# Design review: a nanobody against an Arabidopsis CTD phosphatase domain

Target sequence: CRQGKKLLVLDIDYTLFDHRSTAENPLQLMRPYLHEFLTAAYAEYDIMIWSATSMKWVELKMTELGVLNNPNYKVTALLDHLAMITVQSDTRGIFDCKPLGLIWALLPEFYNPGNTIMFDDLRRNFVMNPQNGLTIKPFRKAHANRDTDQELVKLTQYLLTI

Starting nanobody (VHH): QVQLQESGGGLVQPGGSLRLSCAASGFTFSDTWMYWVRQAPEKGLEWVSTISYDGNVKYYKDSVKGRFTVSRDNAKNTLYLQMNSLKPEDAAQYYCAKFPGGIIFLRFIEAGFYYRGQGTQVTVSS

Predicted complex (target, then binder):
């Protein structure tokens, strides 16, 4: 945690990586411009990864994509499904979500609602903190879409203006 | 009933070496990211090293990089820290640590609840 930095919380599946397609090299399923995006964000943001999967899968995927050992940025924390909570909604029934309040309670001297943003392709994941979330266009069908997808470039510009 | 027991500390001269051990029980060690942290007298807790559950990802505080090596033996539920080229500023009580499930910090930070042992003293004097 770096004093004076904002917080960026990122999902993996369909946000940074197409987990439904198959490839011999997992880098073929990585969303284009991922490392450029994280490098640019790191100048003003600490980076956390929060996935609805297991910690072992998170570590494996982030290692395979070169995120955990990249020389140009550092990841602050990894969160998995055990950090999620179950909520009940009149319109959506029972589901799990990613409460940013957990992070704010753990690190109040660094992060708060005024300096935190979450990118996730599923809006329901930030139902507890809707003003802190941005729904991301999902990166599906990587083999068809990787040559034209520029969502992380657009998100880089967004992070630099806010 | 998480239990962590550090050992292997002692007195060494500058430039010397020590190997610390941490015996773990009461949790699934092979699923758990582990940390070495240290505390000098009248100072706060300082992160030293991080190792992933299988040992494939390792991080070090800049001041110990190249001199310290973290490792683990999951068959023996034991975490290690090999400390070479020891300096007076390395003198501290050394602890192994872990977080509860759901979150890991790639570089340890004293945040929320975490587990550590009783520690082992490392003293460096000429």
């Amino acid at each position: 945690c770096r004093q004076g930095k904002k917080l960026l919380v990122l999902d993996i599946d369909y946000t940074l990586f197409d987990h439904r397609s198959t490839a011999e090299n997992p880098l073929q399923l990585m969303r284009p411009y991922l490392h450029e995006f994280l490098t640019a964000a790191y100048a003003e943001y600490d980076i956390m990864i929060w996935s609805a999967t297991s910690m072992k899968w998170v570590e494996l995927k982030m290692t395979e994509l070169g995120v955990l050992n990249n020389p140009n940025y550092k990841v602050t924390a990894l969160l998995d499904h055990l950090a999620m909570i179950t909520v009940q909604s009149d319109t959506r029934g029972i589901f799990d979500c990613k409460p940013l309040g957990l992070i704010w309670a753990l690190l109040p001297e660094f992060y708060n609602p005024g300096n935190t943003i979450m990118f996730d392709d599923l809006r329901r994941n930030f139902v507890m903190n809707p003003q802190n979330g941005l729904t991301i266009k999902p990166f599906r069908k990587a083999h068809a879409n990787r040559d034209t997808d520029q969502e992380l470039v657009k998100l880089t510009q967004y992070l630099l203006t806010i | 009933q998480v239990q962590l027991q550090e050992s292997g500390g002692g007195l060494v001269q500058p430039g010397g070496s020590l190997r610390l051990s941490c015996a773990a029980s009461g949790f699934t060690f092979s699923d758990t990211w582990m940390y070495w942290v240290r505390q000098a007298p009248e100072k706060g807790l300082e992160w030293v090293s991080t190792i992933s559950y299988d040992g494939n990802v390792k991080y070090y505080k800049d001041s110990v990089k190249g001199r310290f090596t973290v490792s683990r033996d999951n068959a023996k539920n034991t975490l290690y820290l090999q400390m070479n080229s020891l300096k007076p500023e390395d003198a501290a009580q050394y602890y192994c640590a872990k977080f509860p499930g759901g979150i890991i910090f790639l570089r340890f930070i004293e945040a929320g609840f975490y587990y550590r042992g009783q520690g082992t003293q490392v003293t460096v004097s000429s």

The target is the FCP1 homology domain of the ubiquitin-like domain-containing CTD phosphatase from Arabidopsis thaliana. At the site, the binder's CDR3 loop forms backbone hydrogen bonds along a target strand and its flanks, at Thr76, Leu78 and Asp80. CDR1 and CDR2 face a target helix carrying Met55, Lys56 and Glu59.

All structures and binding effects here are computed rather than measured. Numbering is sequential along each chain, with no antibody scheme.

## 1. Threonine 32 to tyrosine, tyrosine 53 to isoleucine, arginine 107 to glutamate

Together these mutations are predicted to strengthen binding, and the variant becomes the running best. Binder Arg107 sits against target Lys74, so glutamate probably relieves charge repulsion, though its own contact is light. Binder Tyr53 rests on target Lys56 and Glu59, whereas Ile53 meets Met55 and Lys56 and hydrogen-bonds to Glu59 through its backbone. Neither residue at position 32 has a lasting target contact. The gain cannot be assigned to one mutation.

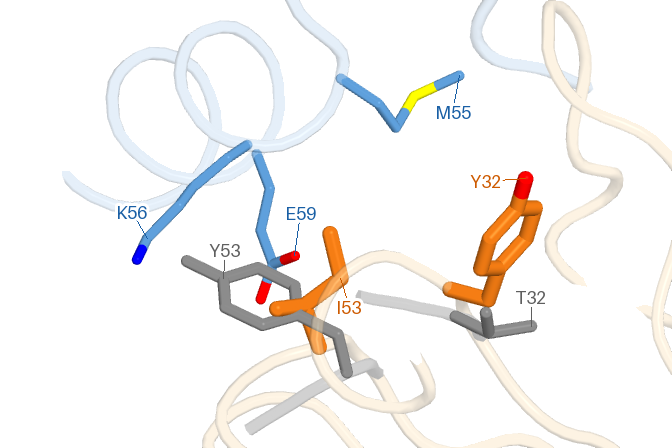
Tyrosine 53 to isoleucine and threonine 32 to tyrosine, with old side chains gray, new ones orange, and target Met55, Lys56 and Glu59 blue. Throughout, dashed lines are the polar contacts of just the one model drawn; only those that persist from model to model count as bonds in the text.

## 2. Isoleucine 103 to phenylalanine, isoleucine 109 to leucine, glycine 112 to valine

Predicted binding is essentially unchanged, so the running best stands. Binder Phe103 keeps target Leu79 and trades Ala77 for Leu106. Binder position 109 shifts from target Cys1 to Leu107, while Val112 only grazes the target. These exchanges of nonpolar contacts may cancel out.

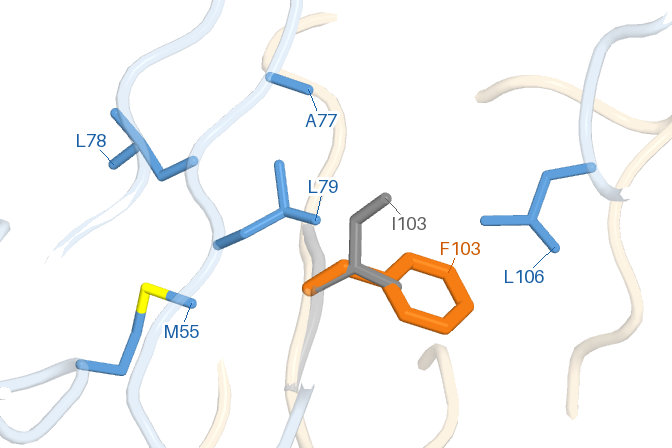
Isoleucine 103 to phenylalanine, near target Ala77, Leu79 and Leu106.

## 3. Isoleucine 53 to phenylalanine, leucine 106 to proline, alanine 111 to glutamate

This combination is predicted to destabilize the complex greatly and is dropped. Proline lacks an amide hydrogen, and binder position 106 loses its backbone bond to target Thr76. Binder Glu111 gives up alanine's contact with target Leu107. Binder Phe53 and Trp33 both lack the earlier hydrogen bonds to target Glu59. Any of these losses could contribute.

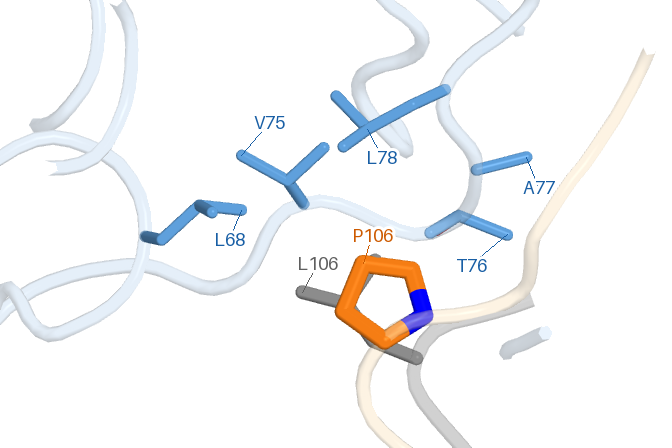
Leucine 106 to proline, beside target Leu68 and Val75 through Leu78.

## 4. Isoleucine 104 to tyrosine

The calculation has no real preference, and isoleucine stays. Binder Tyr104 retains the contact with target Met55 and the backbone bond to Leu78, but no longer nestles against that leucine. Preserved backbone pairing may be why the larger ring is tolerated.

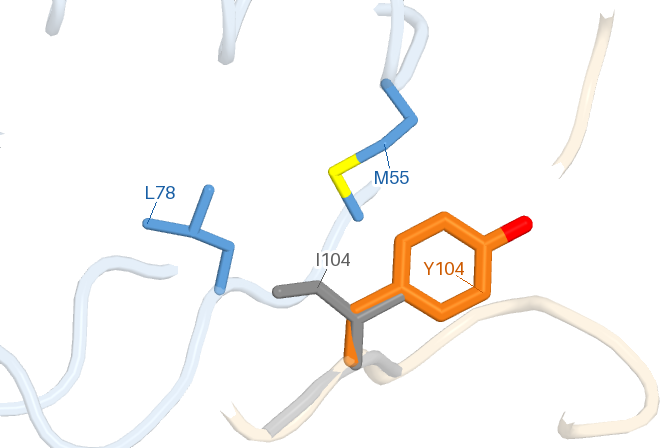
Isoleucine 104 to tyrosine, with target Met55 and Leu78.

## 5. Tryptophan 33 to tyrosine, glycine 112 to threonine

The pair is expected to hurt badly, and neither is kept. Binder Tyr33 still hydrogen-bonds to target Glu59, but touches Met55 instead of Leu68 and Leu78. Binder Ser52 and Ile53 lose their bonds to Glu59, although Tyr59 gains one. Binder Thr112 turns a faint contact with target Leu106 into a closer one with a backbone bond. Tryptophan's broad ring may organize this region, but its effect is not isolated.

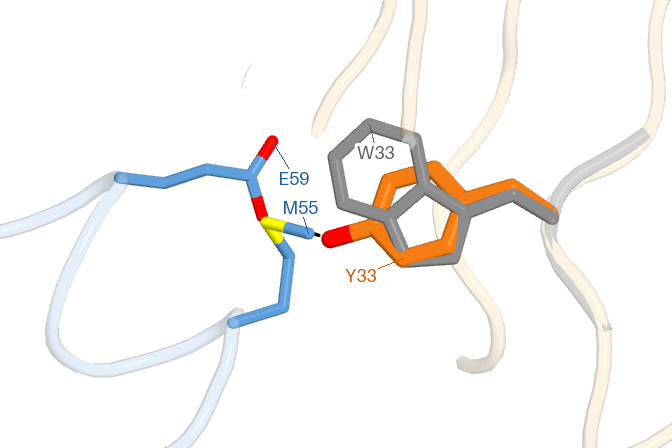
Tryptophan 33 to tyrosine near target Met55 and Glu59, with the old binder overlaid on the new pose.

## 6. Isoleucine 104 to valine

Valine is slightly favored by the calculation and joins the running best. It keeps isoleucine's contacts with target Met55 and Leu78, including the backbone bond. Both residues are beta-branched and suit an extended strand; the contacts do not explain the small gain.

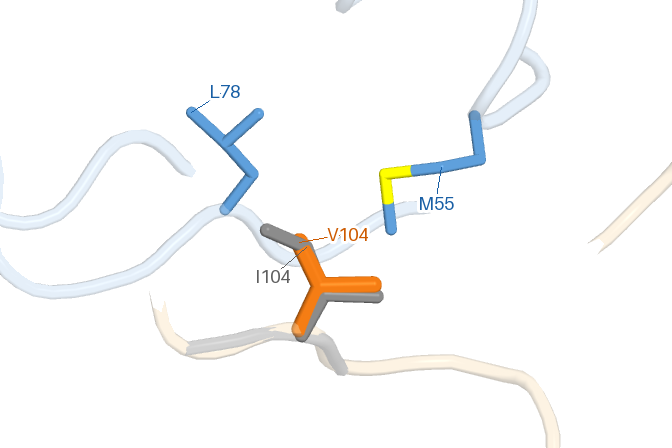
Isoleucine 104 to valine, with target Met55 and Leu78.

## 7. Phenylalanine 105 to leucine

This mutation is expected neither to help nor to hurt, and is not adopted. Binder Phe105 lies against target Ala77 and Leu107, which leucine only brushes. The ring's fuller contact therefore seems dispensable.

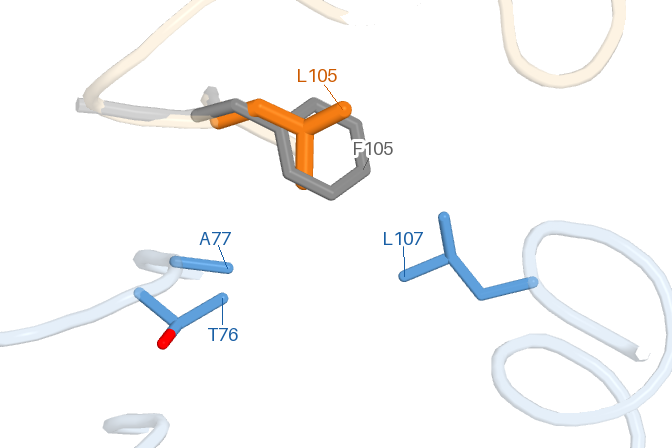
Phenylalanine 105 to leucine, near target Thr76, Ala77 and Leu107.

## 8. Glutamate 107 to arginine, alanine 111 to glutamate, phenylalanine 113 to valine

The set is predicted to weaken binding and is discarded. In the running best, binder Glu107 now forms a salt bridge with target Lys74; arginine puts like charges together again. Binder Glu111 replaces alanine's snug contact with target Leu107 by glancing ones, near target Glu109. Binder Val113, like the phenylalanine before it, hardly engages. Both charge changes are plausible causes.

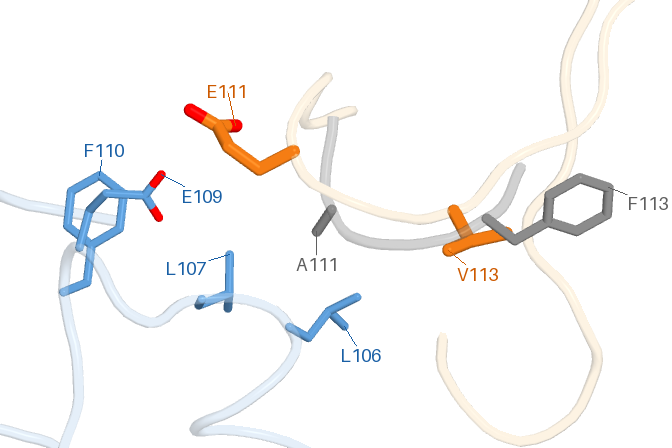
Alanine 111 to glutamate and phenylalanine 113 to valine, with target Leu106, Leu107, Glu109 and Phe110.

## 9. Valine 57 to leucine, alanine 111 to isoleucine

Modelled binding stays about level, leaving the running best in place. Binder Leu57 meets target Leu68 as valine does, and binder Ile111 reaches target Leu106 as well as Leu107. Losses elsewhere, including binder Ile53's contact with target Met55, may offset the addition.

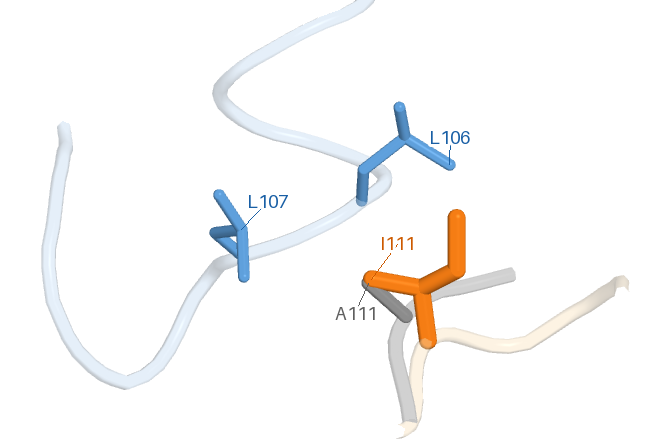
Alanine 111 to isoleucine, beside target Leu106 and Leu107.

## 10. Tyrosine 59 to valine

The calculation disfavors this mutation, so tyrosine remains. Binder Tyr59 hydrogen-bonds to the backbone of target Leu68. Valine is shorter, has no hydroxyl and makes no lasting contact. The missing bond is the likely cost, though some CDR3 contacts with the target strand also lapse.

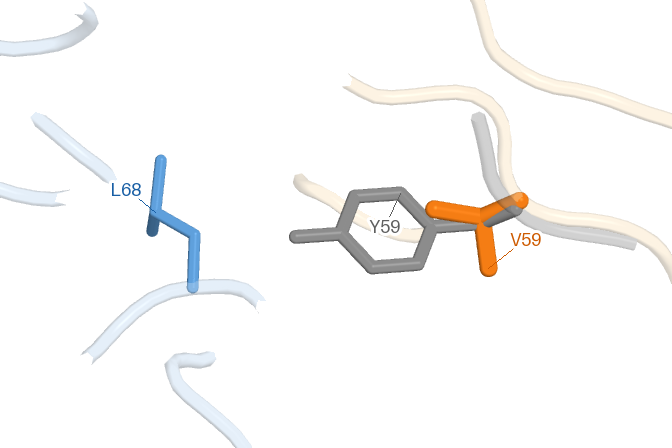
Tyrosine 59 to valine, with target Leu68.

## 11. Alanine 111 to phenylalanine

Phenylalanine is predicted to weaken binding slightly and is not kept. It adds target Leu106 to alanine's contact with Leu107, while the binder's own Leu106 loses contact with target Ala77 and Leu78. The ring may disturb the loop more than the isoleucine of step 9 does.

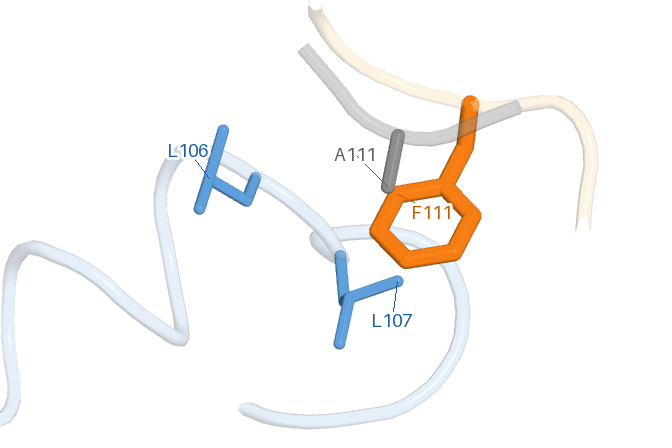
Alanine 111 to phenylalanine, beside target Leu106 and Leu107.

## 12. Aspartate 54 to serine, glycine 101 to proline

These mutations are predicted to stabilize the complex slightly, and both enter the running best. Binder Asp54 holds a negative charge near target Glu59, whereas Ser54 hydrogen-bonds to it through both side chain and backbone. Binder Pro101, like glycine, only skims target Leu82, but might stiffen the loop. Serine offers the clearer explanation, though the effects are not separated.

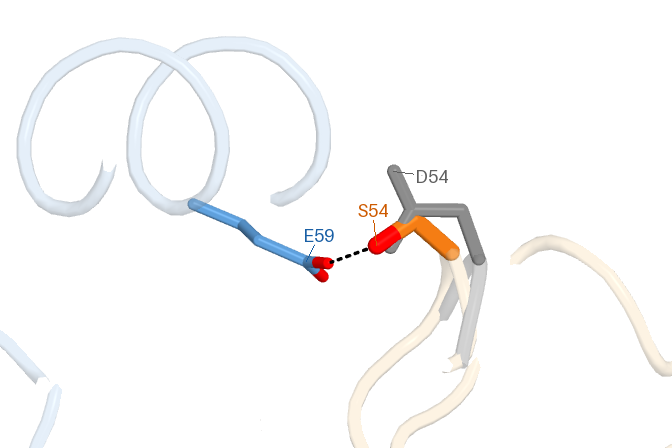
Aspartate 54 to serine, with target Glu59.

## 13. Aspartate 31 to tyrosine, isoleucine 103 to phenylalanine, isoleucine 109 to methionine

The combination is expected to hurt a little and is set aside. Binder Tyr31 forfeits aspartate's salt bridge with target Lys56. Binder Phe103 adds target Leu106, and binder Met109 trades target Phe110 for Leu107. The lost bridge may contribute, but the cause is unresolved.

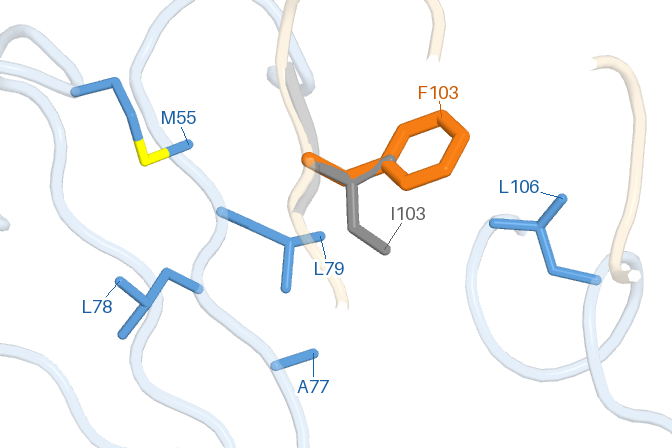
Isoleucine 103 to phenylalanine, near target Ala77, Leu79 and Leu106.

## 14. Isoleucine 109 to valine

Computed binding hardly moves, and the running best is retained. Binder Val109 loses isoleucine's contacts with target Cys1 and Phe110 and just reaches Leu107. The salt bridge from binder Asp31 to target Lys56 also disappears, suggesting that none of these contacts is essential.

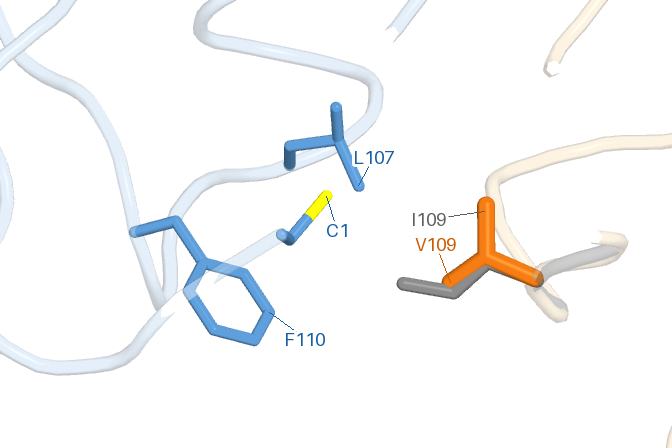
Isoleucine 109 to valine, with target Cys1, Leu107 and Phe110.

## The resulting design

The overall best comes from step 12: QVQLQESGGGLVQPGGSLRLSCAASGFTFSDYWMYWVRQAPEKGLEWVSTISISGNVKYYKDSVKGRFTVSRDNAKNTLYLQMNSLKPEDAAQYYCAKFPPGIVFLEFIEAGFYYRGQGTQVTVSS

It carries Tyr32, Ile53, Ser54, Pro101, Val104 and Glu107, and is strongly favored over the starting nanobody by the calculation.

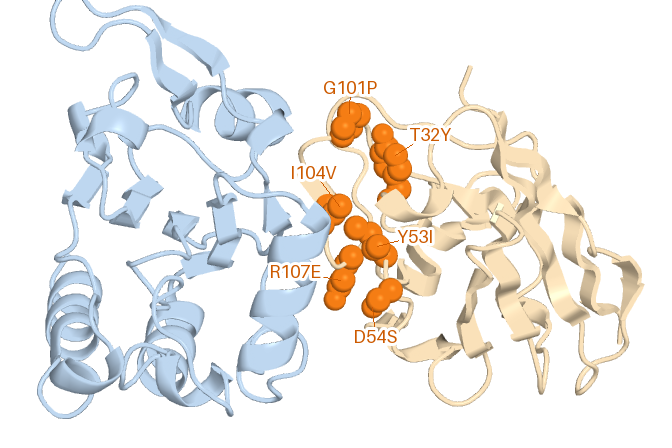
The whole final complex, with the target pale blue, the binder pale orange and side chains that differ from the start as orange spheres.

## What this target wants from a binder

The predictions favor a CDR3 whose backbone at positions 102, 104 and 106 pairs with target Asp80, Leu78 and Thr76. Nonpolar side chains cover this stretch, with valine narrowly preferred at binder position 104 and leucine retained at 106. Binder positions 105 and 109 tolerate smaller nonpolar residues, and alanine suffices at 111.

Around target Glu59, the favored designs offer neutral hydrogen-bond donors: binder Trp33, Ser52, Ser54 and the Ile53 backbone. They also keep binder Tyr59 bonded to the target Leu68 backbone and place an acidic residue at binder position 107, opposite target Lys74.

Single mutations argue against valine at binder position 59 and, mildly, phenylalanine at 111. The predictions also caution against binder Pro106, Tyr33, Arg107 and Glu111, although that evidence comes only from combined mutations.